# Fitting a helical minibinder to the thioesterase PaaI

The binder covers a stretch of β-sheet on the acyl-coenzyme A thioesterase PaaI, together with the loops along its edge. This surface mixes exposed hydrophobic side chains with small polar groups and a rim of charges.

Target sequence: MTIQEFLQGDKFALYAGVELTEVGSGWAKARMEIQPMHLNGGGVCQGGALFTLADLAFAAATNSHGLLTFSITSSINFFKSEREGFLYAEAREVFDHKRLANCEVRITNEAGELIATFNGTGYRKDVRLPFDPVQ

Starting binder, 75 residues: QSVRERVSSVYDQLADVLDRIDDGDDDKEDLLRRLGDISQAIASVARAASDDPELQRVLASLQRAVDELSRELQN

The binder's first helix runs from target Phe95 and His97, past Arg99 and Leu100, to Tyr123 and Lys125. Its third helix lies alongside, meeting target Val94, Glu104, Asn102, Thr121 and Thr73.

All structures here are predictions, and every effect on binding is computed from them rather than measured. Each mutant is made from, and compared with, the working design, meaning the best one so far.

## Around target Tyr123 and Thr73

D19G ranks worse than the starting design. Binder Asp19 forms a salt bridge with target Arg99 and a hydrogen bond with Tyr123, whereas glycine hardly reaches either. Binder Ala15, Asp22 and Glu68 lose packing contacts too. The missing carboxylate is the likely cause, though glycine also tends to loosen helices.

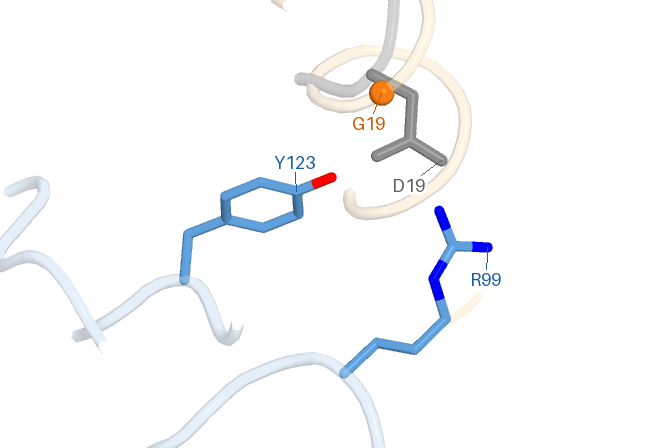
D19G beside target Arg99 and Tyr123, with the old side chain in gray, the new residue in orange and target residues in blue. The close-ups each come from a single predicted structure, whose polar contacts are dashed; a bond that most other predictions lack is treated as absent in the text.

E68K is predicted to boost binding and becomes the working design. Both side chains rest against target Thr73, so the local contacts do not explain the gain. Elsewhere, binder Ser61 gains a backbone hydrogen bond with target Thr121, while binder Glu54 comes close to the like charge of target Glu104.

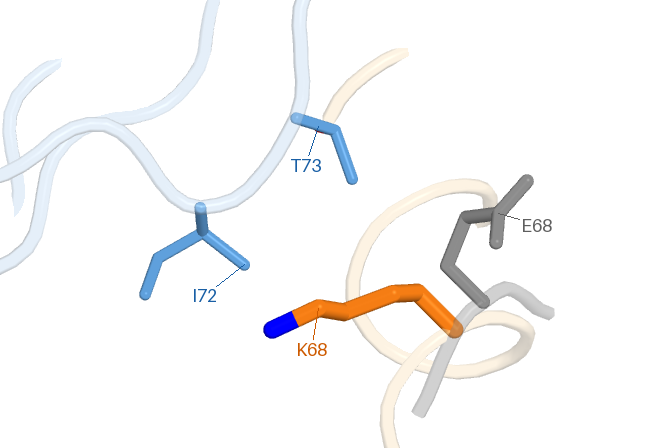
E68K with target Ile72 and Thr73.

## The target's Phe95 loop and neighbouring strands

With Y11W, the modelled interaction gets weaker. Binder Tyr11 sits against target Phe95, His97 and Leu100. Tryptophan keeps these partners and adds Asn102, but binder Ala15 loses touch with target Leu100, and the backbone hydrogen bond at binder Ser61 disappears. The larger ring may disturb how the helices settle on the sheet.

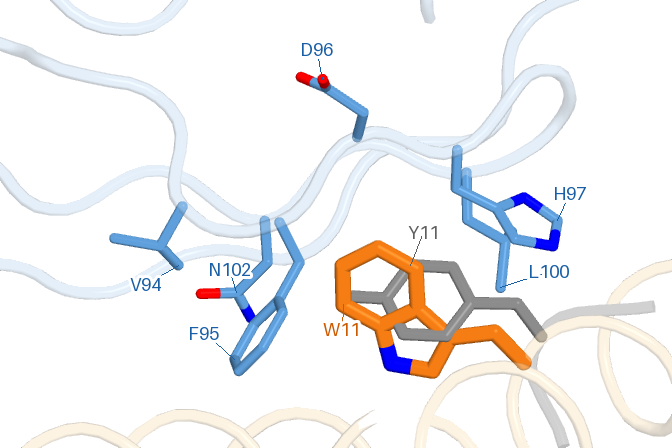
Y11W among target Phe95, His97, Leu100 and Asn102.

Predicted affinity decreases sharply for R57L/S61K. On the third helix, binder Arg57 pairs with the negative charge of target Glu104, and binder Ser61 hydrogen-bonds to target Asn102 and Thr121. Leucine cannot form that salt bridge, and the long lysine gives up serine's bonds for one to target Asn119. Either loss could matter, and the double change does not separate them.

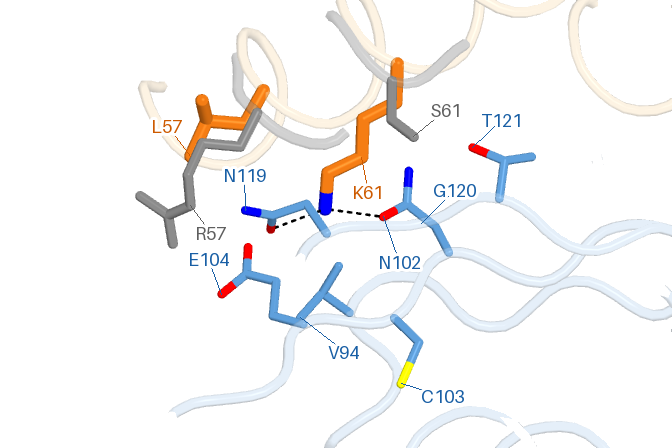
R57L/S61K facing target Asn102, Glu104, Asn119 and Thr121.

S8R/A65V ranks better, and both changes are carried forward. Binder Arg8 keeps serine's contact with target Phe95 and adds a hydrogen bond to the backbone of Asp96. At binder position 65, alanine only grazes target Ile72, Thr73 and Thr121, while the bulkier valine settles against them. Both look useful, but this mutant cannot assign the credit.

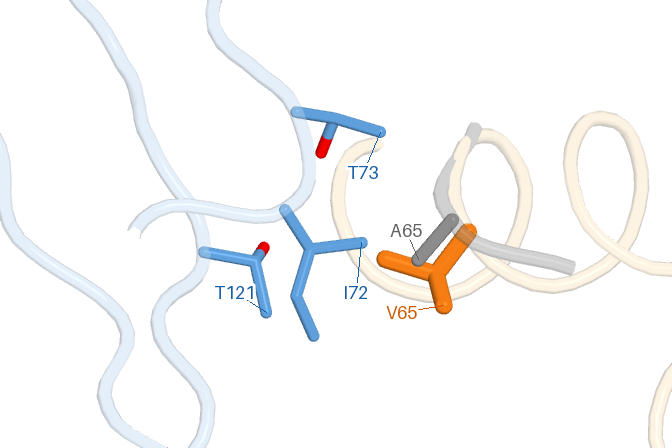
A65V against target Ile72, Thr73 and Thr121.

Y11M makes the modelled interaction stronger and joins the working design. Methionine retains the packing against target Phe95, His97 and Leu100, while giving up the contact and hydrogen bond that tyrosine by now makes with target Asn102. Taken with the tryptophan result, this suggests that the site prefers something less bulky than tyrosine.

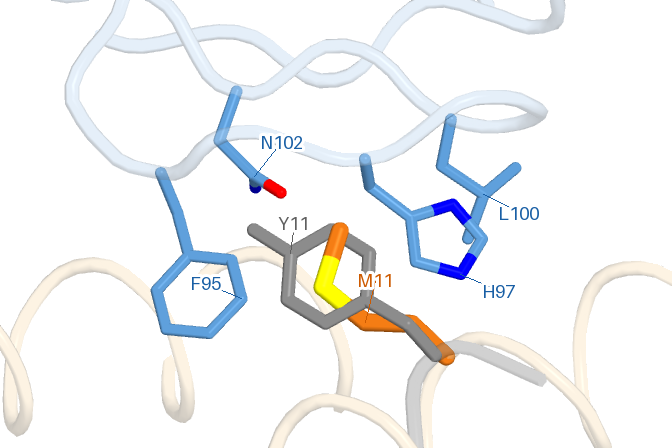
Y11M with target Phe95, His97, Leu100 and Asn102.

R6Q/R8N leaves the ranking about the same and is not kept. Binder position 6 has no lasting contact with the target in either form. Binder Asn8 still leans on target Phe95 but lacks the bond to the Asp96 backbone, which suggests that this bond is dispensable.

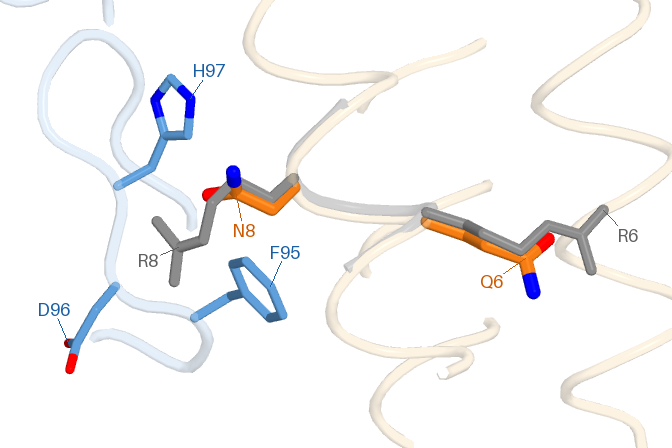
R6Q/R8N, shown with target Phe95, Asp96 and His97.

D12V is predicted to diminish binding. Binder Asp12 hydrogen-bonds to target His97, which the nonpolar valine merely brushes. The salt bridge from binder Asp16 to target Arg99 also goes, and binder Arg64 switches from target Asn119 to Thr73. New contacts elsewhere apparently fail to make up for the lost polar partner, so aspartate stays.

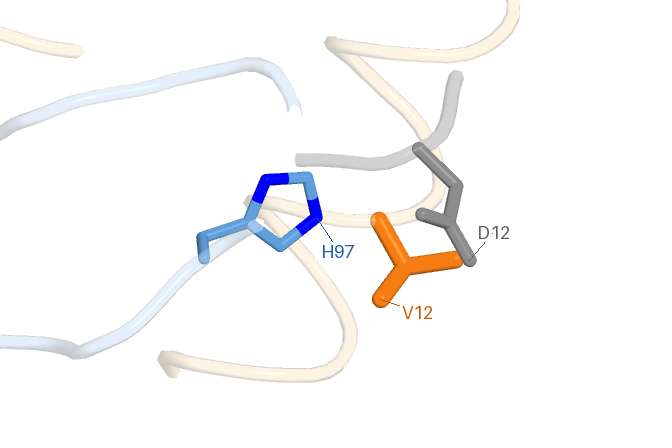
D12V next to target His97.

For M11Q, predicted affinity is essentially unchanged, and methionine remains. Glutamine still lies against target His97 and Leu100, and trades packing on Phe95 for hydrogen bonds to that residue's backbone and to Asn102. A polar side chain of similar size seems able to fill the same role.

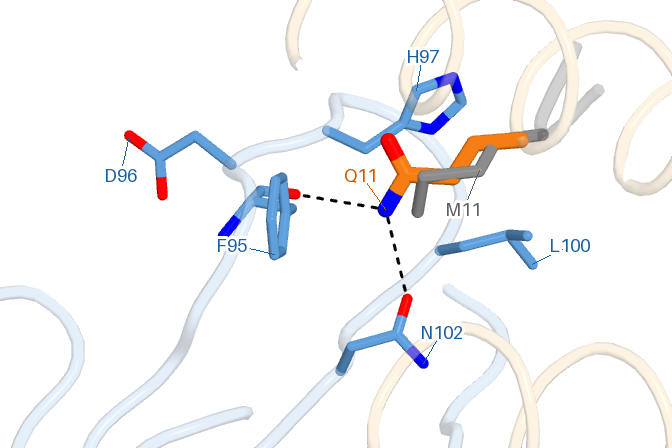
M11Q among target Phe95, His97, Leu100 and Asn102.

## Along target Arg99, Leu100 and Ile72

L18W ranks worse. Binder Leu18 spans target Ile72 and Tyr123, and tryptophan touches the same residues without finding new ones. Meanwhile binder Asp22, a helical turn away, loses its packing against target Tyr123, perhaps because the large ring crowds this corner.

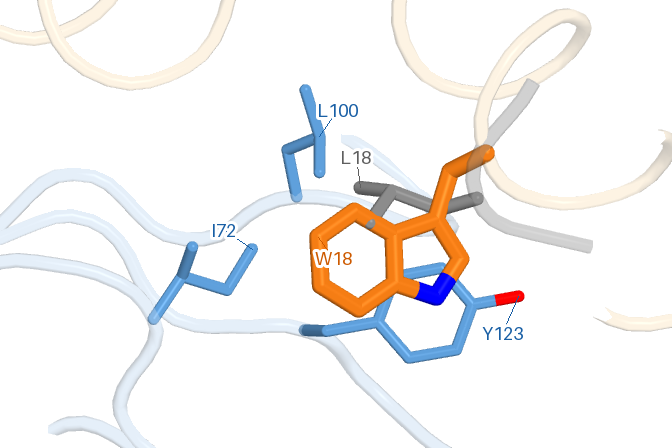
L18W with target Ile72, Leu100 and Tyr123.

D16N has little effect on predicted binding and is not adopted. The salt bridge between binder Asp16 and target Arg99 becomes a neutral hydrogen bond, so a charge appears unnecessary here.

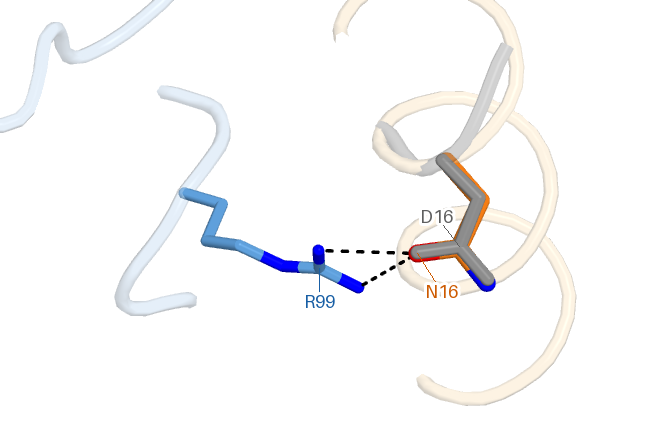
D16N beside target Arg99.

The modelled interaction holds steady with L14V, and leucine stays. Either side chain reaches target Leu100, so the shorter valine seems to supply enough hydrophobic contact.

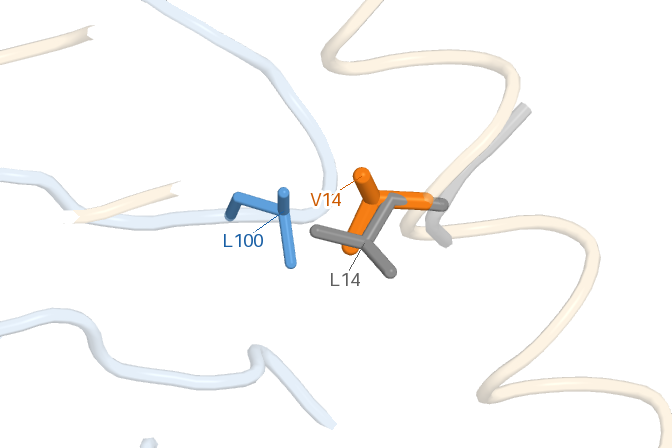
L14V beside target Leu100.

D16W ranks about level with the working design, which stays as it is. Tryptophan gives up the salt bridge to target Arg99 and finds no stable contact in its place. Binder position 16 therefore seems to contribute little, possibly because binder Asp19 already pairs with the same arginine.

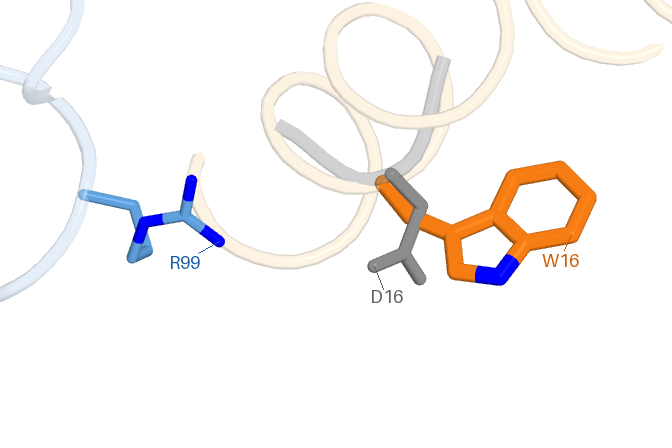
D16W, shown with target Arg99.

With D19E, predicted affinity barely moves, and aspartate is retained. Glutamate preserves the salt bridge to target Arg99 but drops the hydrogen bonding to Tyr123. Glycine loses both kinds of interaction and ranks worse, so the charge pair is probably the more valuable one.

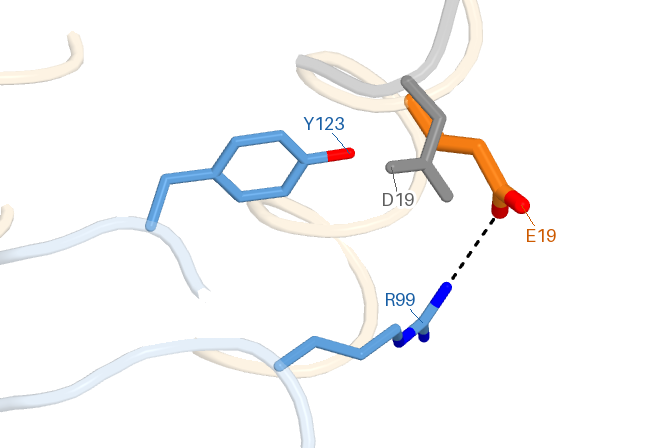
D19E with target Arg99 and Tyr123.

L14W makes the modelled interaction much weaker. Tryptophan keeps leucine's contact with target Leu100 and extends to Ile72. On the third helix, however, binder Ser61 and Arg64 lose hydrogen bonds to target Asn119, and binder Val65 parts from target Thr121. Since valine is tolerated at position 14, the likely problem is bulk that displaces the neighbouring helix.

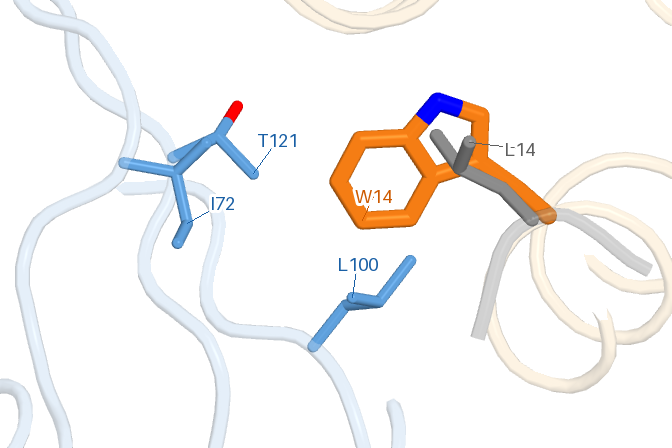
L14W among target Ile72, Leu100 and Thr121.

## Across the sheet: target Asn102, Thr73 and Val94

M11H neither boosts nor diminishes predicted binding appreciably, so methionine stays. Histidine maintains the contacts with target Phe95, His97 and Leu100, and also touches and hydrogen-bonds to Asn102. Tyrosine makes the same contacts yet ranks below methionine, which again points to size.

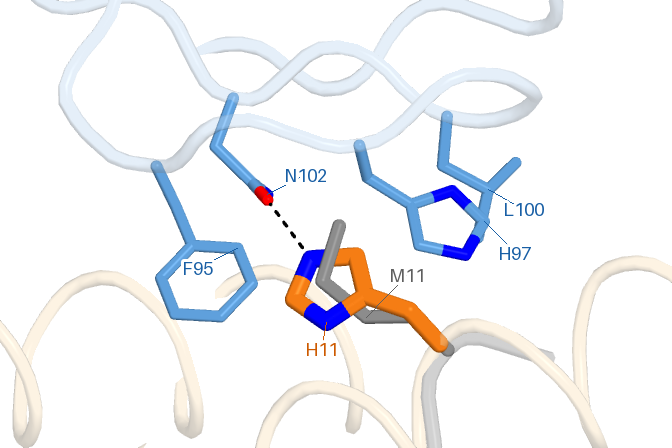
M11H with target Phe95, His97, Leu100 and Asn102.

V65S ranks much the same and is not carried forward. Serine exchanges valine's packing against target Ile72 and Thr121 for a hydrogen bond to Thr73. This patch offers both methyl and hydroxyl groups, which may be why either residue suits it.

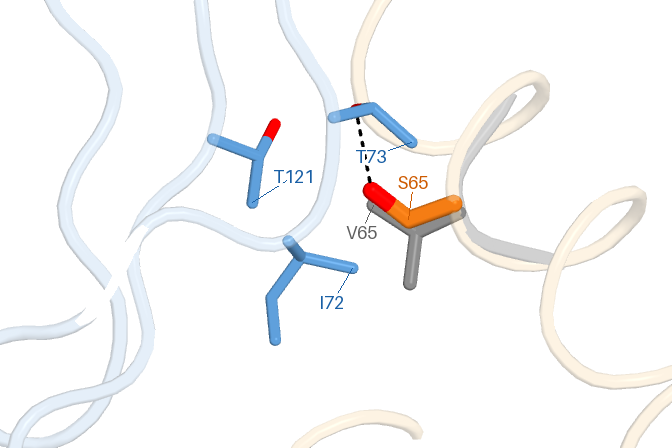
V65S facing target Ile72, Thr73 and Thr121.

Predicted affinity increases with E54T, and the change is kept. Threonine stays against target Val94 but loses glutamate's salt bridge to Arg92, and binder Ser61 loses its hydrogen bond to target Asn119. These losses do not explain the gain. Relief of repulsion from target Glu104, close by in an earlier model, is one possibility.

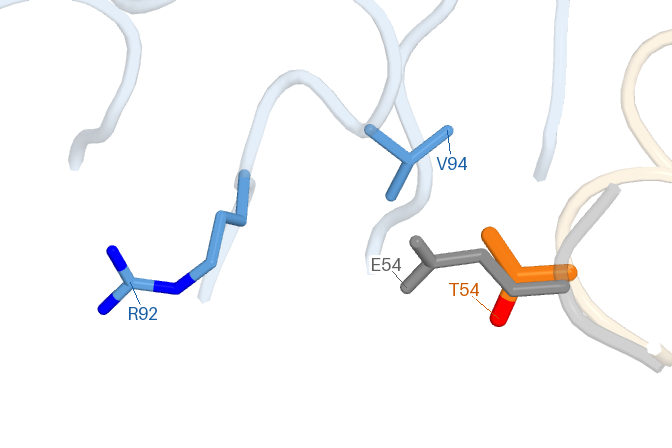
E54T beside target Arg92 and Val94.

## The whole interface

The best design overall carries S8R/Y11M/E54T/A65V/E68K. It ranks far better than the start, and its interface is predicted with confidence.

Final binder sequence: QSVRERVRSVMDQLADVLDRIDDGDDDKEDLLRRLGDISQAIASVARAASDDPTLQRVLASLQRVVDKLSRELQN

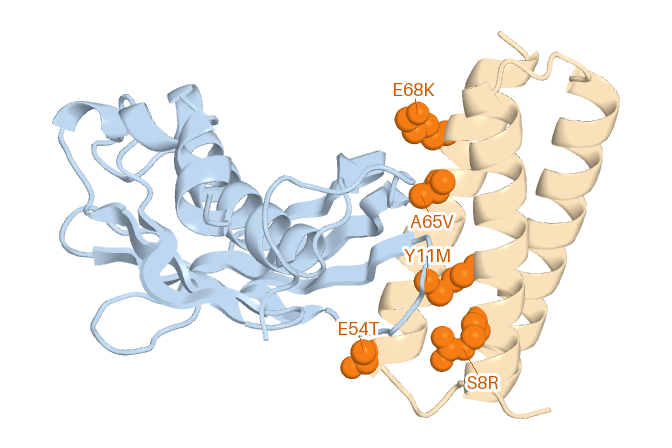
The final complex, with the target in pale blue, the binder in pale orange and side chains that differ from the start as orange spheres.

On the binder's first helix, the predictions favor moderately sized side chains over the target's hydrophobic patches. Position 11 takes methionine, glutamine or histidine near target His97 and Leu100. Binder position 14 takes leucine or valine, and leucine suits position 18. Tryptophan is best avoided at all three.

Beside these, the models favor keeping binder Asp12 for target His97 and an acidic residue at binder position 19 for target Arg99. Binder position 16 is permissive, and positions 6 and 8 tolerate the polar replacements tried.

On the third helix, the predictions favor threonine over glutamate at 54, lysine over glutamate at 68, and a compact valine or serine at 65. Binder Arg57 and Ser61, which meet target Glu104 and Thr121, are best preserved, since replacing them together with leucine and lysine carries a large predicted cost.